# Covering a helical face of L-2-amino-thiazoline-4-carboxylic acid hydrolase

The surface our binder covers is built mostly from helices, with nonpolar and aromatic side chains lying among polar and charged ones. It belongs to L-2-amino-thiazoline-4-carboxylic acid hydrolase from the PVC group of bacteria.

Target sequence: MLRYRETGELHKDFHGSMNAAVEYVGSRYGREGLREVFRNTAQKVYRSIYKKLKAGDWSELLEHWHYFMTREGADFSIAVTDTEAVMTVRRCPAVAHLRDLGMTPSVFFCDQTVLLNEAWCEGTPFEAVTEITGEGRCVQRIRLSRPLSGRDDEGKKEGSHDSE

The binder is an 83-residue minibinder with four helices.

Starting sequence: MEEFDEDEFDEIFEEIDEEMPDDLKMILYIFDMMVYAQYKGYYIGDKTRKRIKKIIKEPKKDPFGSKEAKKKFKKLLKKRKKK

Predicted complex (target, then binder):
């Protein structure tokens, strides 16, 4: 797979543009509007990754994570088991680029990562859990969904508030 | 390295939900075009890069943010079902 290498002004403008875009969409349409935007990105633009995920194959996603984070100069690591892939990001290059530009990250900036990962896993045997652990730090997990193992969810509330 | 094929991308983009407001479609078009080129390894030509840069420097106010369009989109979100 050939990938272009863009390291100039457009690359920096990309992160600033995304910051402005998620702020615009989040403030006007809420998180659900952001979800629709990133569902299209995940499932149509990244359709090769998405098709493989639907077949239970995360290999192209993991290659993409490695390529993108390496290219961006991130401080990251990826740990993979038979059932889970975990990417730990200790220094996010996108947030660093925003700070270098004198911009403040939108409160919605990391939702792009959260919602993209969730959208990639929709309709697949995988599920995504993304934890934002600090500015420019996160843990992104893709794992096989677990089968139900009986009634072993003691003490859990089912969102039993029947509000309207 | 191949130059970006706007016709191929536009075919993908036409699958976007028709009820998405025009301001969201424009935002999505710009960013997904850059994502697509990066993902497929296409070169983005100077004309396209200048257009993107101009849009970024002059972010639109809400020219299409009619209450009717926004209401239609929220209704779509409520009706959306996963199969």
């Amino acid at each position: 797979m050939l990938r272009y290498r863009e390291t100039g002004e457009l690359h920096k403008d990309f992160h600033g543009s995304m910051n402005a875009a998620v702020e615009y969409v989040g403030s006007r349409y809420g998180r659900e509007g952001l979800r629709e935007v990133f569902r299209n990105t995940a499932q149509k633009v990244y359709r090769s990754i998405y098709k493989k995920l639907k077949a239970g194959d995360w290999s192209e996603l993991l290659e993409h994570w490695h390529y993108f984070m390496t290219r961006e100069g991130a401080d990251f690591s990826i740990a993979v088991t038979d059932t889970e892939a975990v990417m730990t990001v200790r220094r996010c290059p996108a947030v660093a680029h925003l700070r270098d530009l004198g911009m403040t990250p939108s409160v919605f900036f990391c939702d792009q990562t959260v919602l993209l990962n969730e959208a990639w896993c929709e309709g697949t045997p995988f599920e995504a859990v993304t934890e934002i652990t600090g500015e420019g730090r996160c843990v992104q997990r893709i794992r096989l969904s677990r089968p139900l193992s009986g009634r072993d969810d003691e003490g859990k509330k089912e969102g039993s508030h029947d509000s309207e | 390295m191949e130059e970006f094929d706007e016709d191929e991308f536009d075919e993908i983009f036409e699958e976007i939900d028709e009820e998405m407001p025009d301001d969201l479609k424009m935002i999505l078009y710009i960013f997904d075009m850059m994502v697509y080129a990066q993902y497929k390894g296409y070169y983005i030509g100077d004309k396209t890069r200048k257009r993107i840069k101009k849009i970024i420097k002059e972010p639109k106010k809400d020219p299409f943010g009619s209450k009717e369009a926004k209401k239609k989109f929220k209704k779509l979100l409520k009706k959306r079902k996963k199969k």

All structures and binding outcomes here are computational predictions, and none has been measured. Each step applies one or more edits to the best design so far, which we call the reference.

## The second helix and its neighbours

Step 1 combines D17P and D32L. The binder's D17 sits in a loop with no steady partner, while its D32, on the second helix, hydrogen-bonds to target T41 and rests against T41 and V45. The pair improves predicted affinity and becomes the reference.

The pose shifts. L32 lies against target N40, T41 and V45, and P17 grazes target E36, N40 and K44. Leucine plausibly avoids the cost of stripping water from a carboxylate, but proline may also help by stiffening the loop.

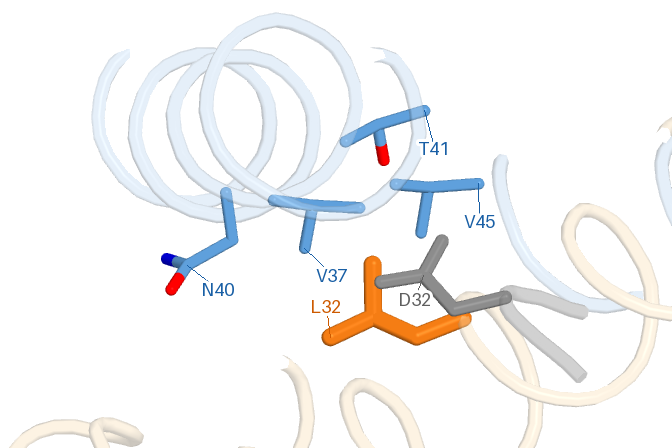
D32L beside target V37, N40, T41 and V45, with the old side chain gray, the new one orange and target residues blue. The close-ups each come from a single predicted structure, whose polar contacts are dashed; some don't hold up in repeat predictions, and the text doesn't count them.

Step 2 brings E15T, F31K and Y43K. On the binder's first helix, E15 makes a backbone hydrogen bond to target K44. F31, on the second, nestles among target M18, A21, V37, F38 and T41, and loop residue Y43 brushes target H11. These edits are predicted to render the binder far less potent at binding, so the reference stays.

No reliable pose emerges. The likeliest cause is the charge of K31 in a nonpolar pocket, although the other edits may contribute.

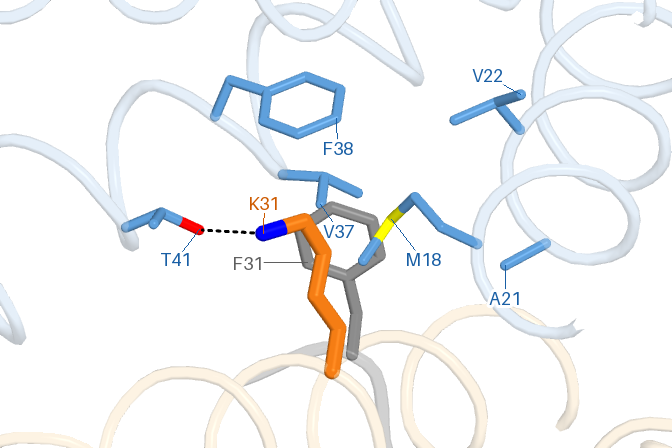
F31K with target M18, A21, V22, V37, F38 and T41.

Step 3 pairs M20A with I56T. The binder's M20, in the loop before the second helix, leans on target E36, and its I56, on the third helix, covers target A20 and A21. Computationally, the variant binds much less favorably than the reference and is set aside.

In a shifted pose, binder A20 has no steady contact and T56 only skims target A20. Both edits remove nonpolar bulk, which is probably needed to reach the target from at least one of these positions.

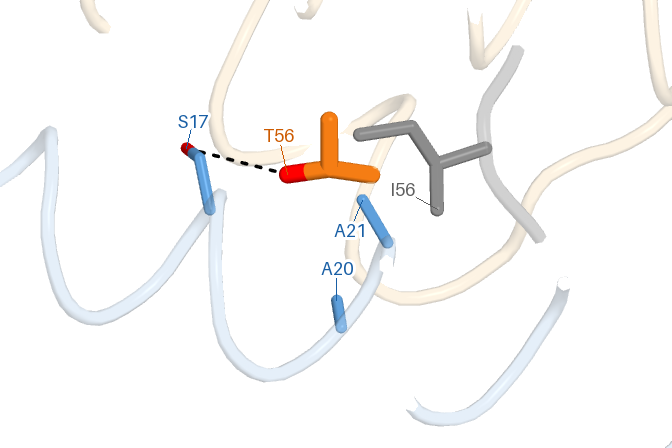
I56T near target S17, A20 and A21.

Step 4 introduces P17F, L24M and M34A. Binder P17 has only glancing contacts. On the second helix, L24 meets target V25 and Y29, and M34 spans target F14, S17 and M18. Against the target, this variant is predicted to perform far worse than the reference, and it is dropped.

The binder shifts, with F17 finding no lasting partner and M24 keeping the leucine's neighbours. A34 retains only target F14. A gap over target S17 and M18 is a reasonable explanation, though losing the proline or reshaping position 24 could also matter.

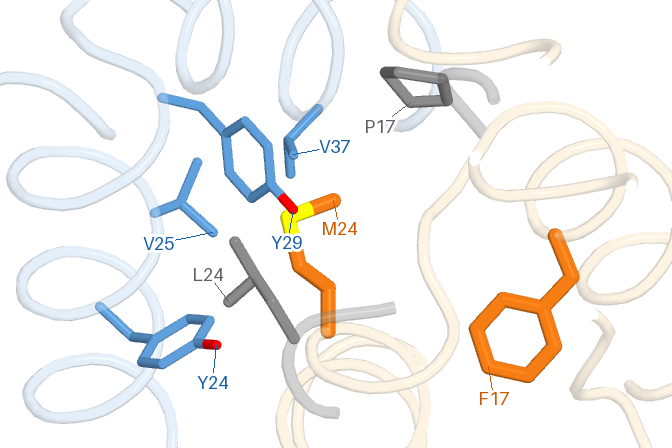
L24M and P17F with target Y24, V25, Y29 and V37, the old binder laid onto the new pose.

Step 5 makes E2L, L28A and G41W. The binder's E2 and G41 are loop residues without steady contacts, whereas its L28, on the second helix, sits against target V37 and N40. Predicted affinity weakens sharply, and the reference is unchanged.

The variant cannot be placed with confidence. Alanine may leave a hollow over target V37, or tryptophan may disturb a loop that relies on the flexibility of glycine.

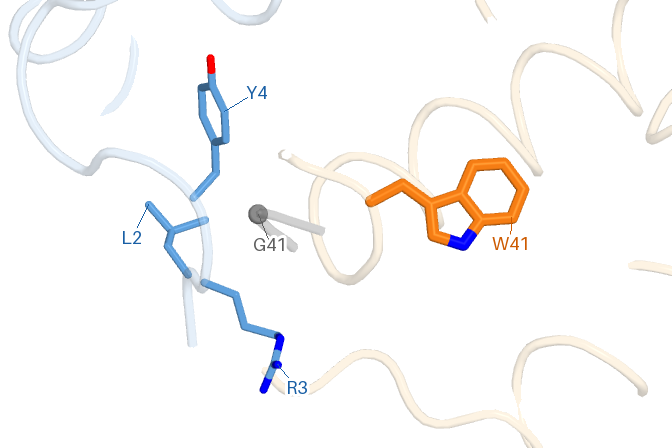
G41W near target L2, R3 and Y4, the variant laid onto the earlier design's pose.

## Around target Y24 and Y29

Step 6 combines E8M, D23F and L28R. Binder E8, on the first helix, lightly touches target R47. D23, early in the second helix, hydrogen-bonds to target Y24 and Y29 and forms a salt bridge with target R28, while binder L28 covers target V37 and N40. The edits are expected to make binding far less potent and are not kept.

There is no trustworthy pose to inspect. Chemistry suggests two problems: phenylalanine cannot replace the aspartate's polar bonds, and arginine brings a charge to the nonpolar target V37.

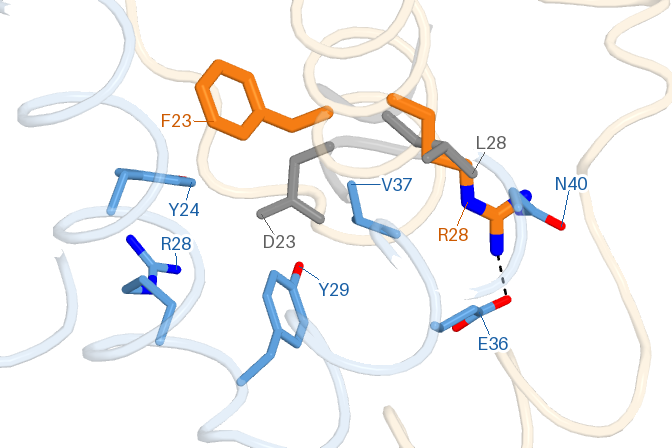
D23F and L28R with target Y24, R28, Y29, E36, V37 and N40.

Step 7 pairs E11D with L24K. The binder's E11, on the first helix, lies along target R47 and forms a salt bridge with it, and its L24 contacts target V25 and Y29. In the computation, this variant binds unfavorably compared with the reference, which stays in place.

The pose moves. D11 keeps the salt bridge but loses the packing, while K24 leaves target V25, lies against Y29 and G33, and pairs with E36. The new salt bridge may not repay the lost nonpolar contact.

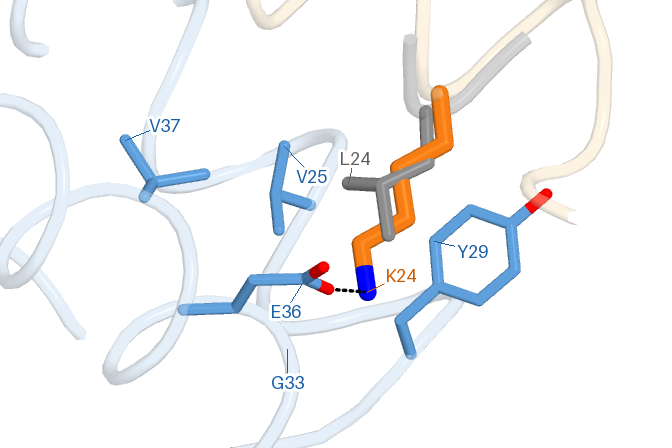
L24K among target V25, Y29, G33, E36 and V37.

Step 8 brings D23V, K57Y and K81R. Binder D23 holds its polar network with target Y24, R28 and Y29, while the lysines, on the third and fourth helices, have no steady partners. The modelled variant performs far worse than the reference and is discarded.

Its position on the target is uncertain. Valine, like phenylalanine, cannot make the aspartate's bonds, so steps 6 and 8 both suggest that D23 is an anchor, though neither isolates it.

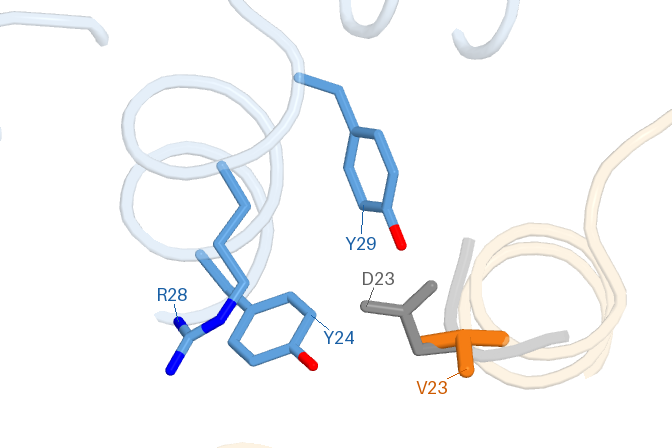
D23V facing target Y24, R28 and Y29.

## The third helix and the central pocket

Step 9 makes a single edit, R49Y. The binder's R49, on the third helix, just reaches target K12 and D13. The edit improves predicted affinity, and this design becomes the reference.

Y49 settles against target H11, D13, F14 and S17, and binder V35 gains contact with target V45. Here the credit belongs to one edit. An uncharged side chain that packs on this patch seems to suit it better than a loosely held arginine.

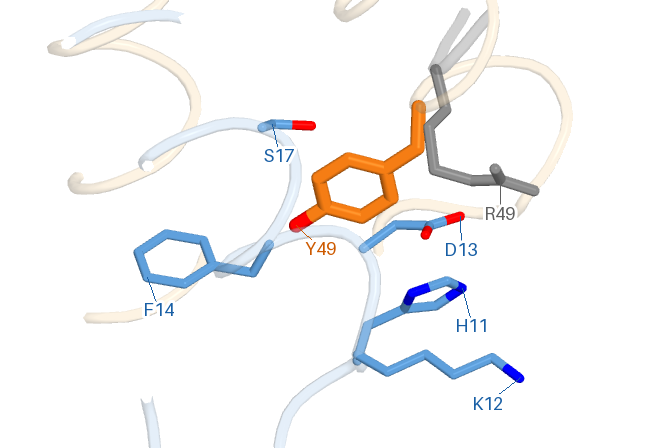
R49Y beside target H11, K12, D13, F14 and S17.

Step 10 pairs Y49I with K82V. Binder Y49 covers the patch just described, and K82, on the fourth helix, makes no lasting contact. The edits render the binder neither more nor less potent in predicted binding, so the reference keeps its tyrosine.

I49 touches only target H11 and D13, while binder Y43 trades target H11 for R5. An aromatic ring therefore appears optional at position 49, and nonpolar packing may be enough.

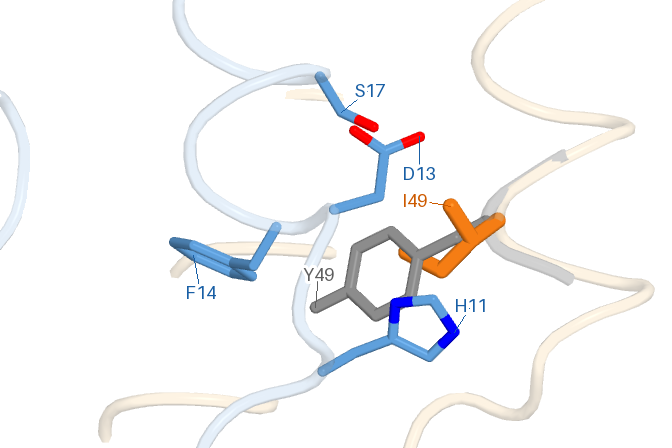
Y49I with target H11, D13, F14 and S17.

Step 11 combines F31I, Y39D and P59L. Binder F31 fills the pocket of target M18, A21, V22, V37 and F38. Y39, late in the second helix, contacts target V45, Y46, I49 and H64 and hydrogen-bonds to target E60. P59, on the third helix, meets target Y24. Computationally, the variant binds favorably compared with the reference and replaces it.

I31 keeps target M18, A21 and V37, D39 keeps only target Y46, and L59 stays on target Y24. These reduced contacts do not explain the gain. Elsewhere, binder I27 reaches target A21 and binder P63 reaches target Y24 and R28, so closer seating there may help, but no single edit can be credited.

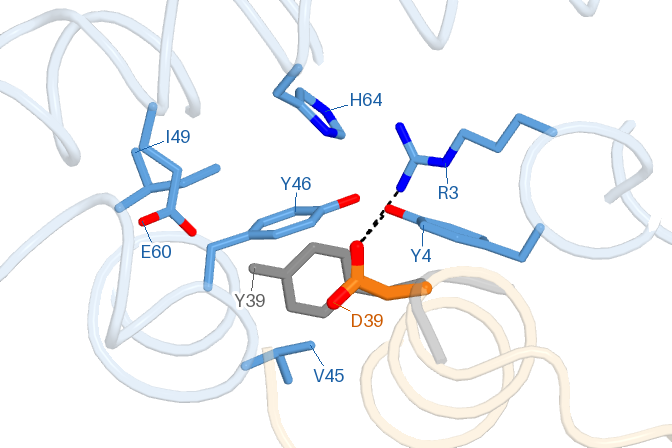
Y39D with target R3, Y4, V45, Y46, I49, E60 and H64.

Step 12 introduces E15D, M20L and I56V. The binder's E15 bonds to target K44 through the backbone, its M20 leans on target E36, and its I56 covers target A20 and A21. The variant is predicted to perform on par with the reference and is not carried forward.

D15 adds a salt bridge to target K44, L20 retains target E36, and V56 holds target A20 alone. Compared with step 3, these replacements preserve more nonpolar character, which may be why they are tolerated.

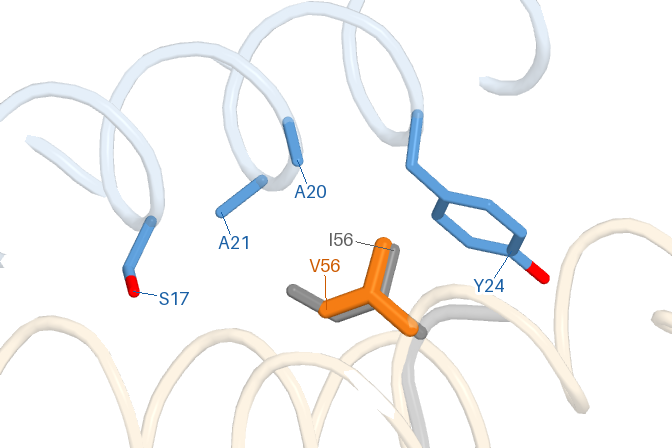
I56V near target S17, A20, A21 and Y24.

## From the core to the rim

Step 13 tests I27V alone. Binder I27, on the second helix, lies against target A21, Y24 and V25. The edit leaves predicted affinity about as it is, and the reference stands.

V27 reaches the same residues, which suggests that the extra carbon of isoleucine adds little here.

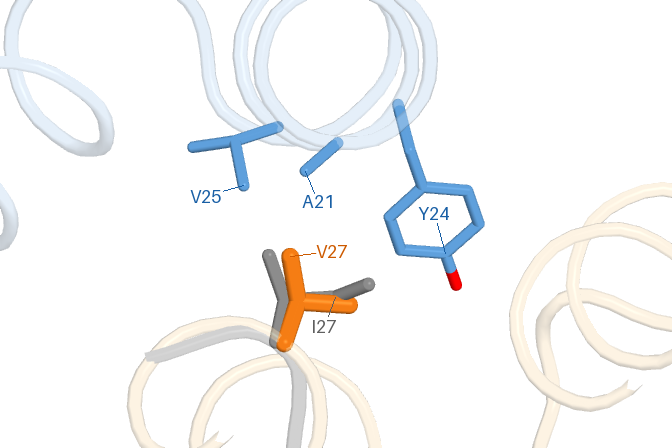
I27V against target A21, Y24 and V25.

Step 14 makes I16V, in the loop after the binder's first helix, where isoleucine grazes target N40 and K44. The modelled binder is about equally potent at binding, so the reference is retained.

V16 grazes the same residues, and binder I12 picks up target V45. So marginal a contact probably has little to lose from a small trim.

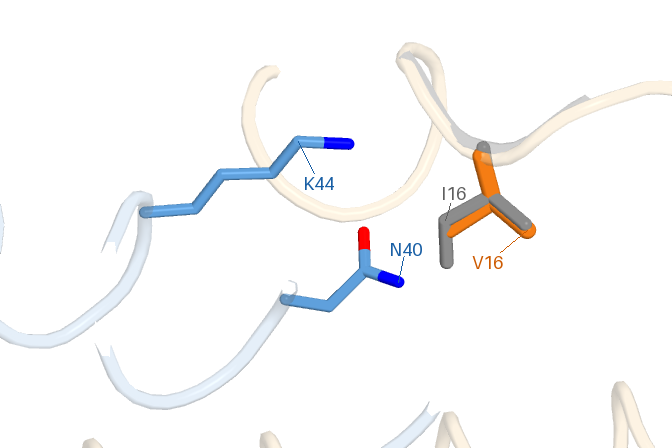
I16V beside target N40 and K44.

Step 15 combines I27V, M34L and Q38R, all on the second helix. I27 contacts target A21, Y24 and V25, M34 spans target F14, S17 and M18, and Q38 rests on target F14. Computationally, the variant binds comparably to the reference and is not adopted.

V27 and L34 keep their predecessors' partners. R38 lies against target L10, F14 and F68, hydrogen-bonds to Y46 and forms a salt bridge with E72. The cost of ordering and desolvating an arginine may offset these additions, as may lost packing by binder V35 and P63.

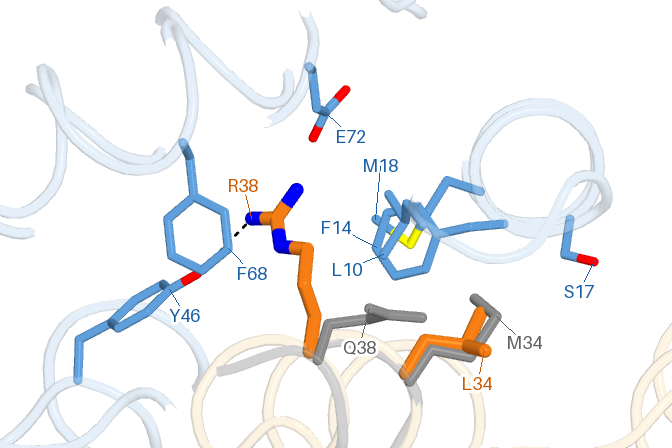
Q38R and M34L with target L10, F14, S17, M18, Y46, F68 and E72.

## The whole interface

The best design is the one from step 11, carrying D17P, F31I, D32L, Y39D, R49Y and P59L. It is predicted to bind far better than the start, with a confidently modelled interface.

Final sequence: MEEFDEDEFDEIFEEIPEEMPDDLKMILYIILMMVYAQDKGYYIGDKTYKRIKKIIKELKKDPFGSKEAKKKFKKLLKKRKKK

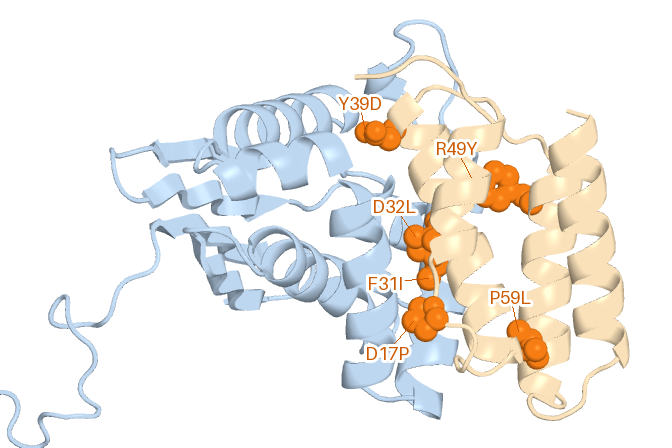
The final complex, with the target pale blue, the binder pale orange and side chains that differ from the start as orange spheres.

The predictions favor a nonpolar face on the binder's second helix: leucine at 24, 28 and 32, isoleucine or valine at 27, a hydrophobic residue such as isoleucine at 31, and methionine or leucine at 34. They favor aspartate at 23, facing target Y24, R28 and Y29. On the binder's flanks, they prefer tyrosine or isoleucine at 49, methionine or leucine at 20, and isoleucine or valine at 56.

They argue against positive charge at binder positions 24, 28 and 31, alanine at 20, 28 and 34, threonine at 56, and nonpolar replacements for D23, although each of these warnings comes from combined edits. Variants whose edited side chains add salt bridges show no predicted gain, so the priority appears to be keeping the nonpolar face filled and the aspartate anchor intact.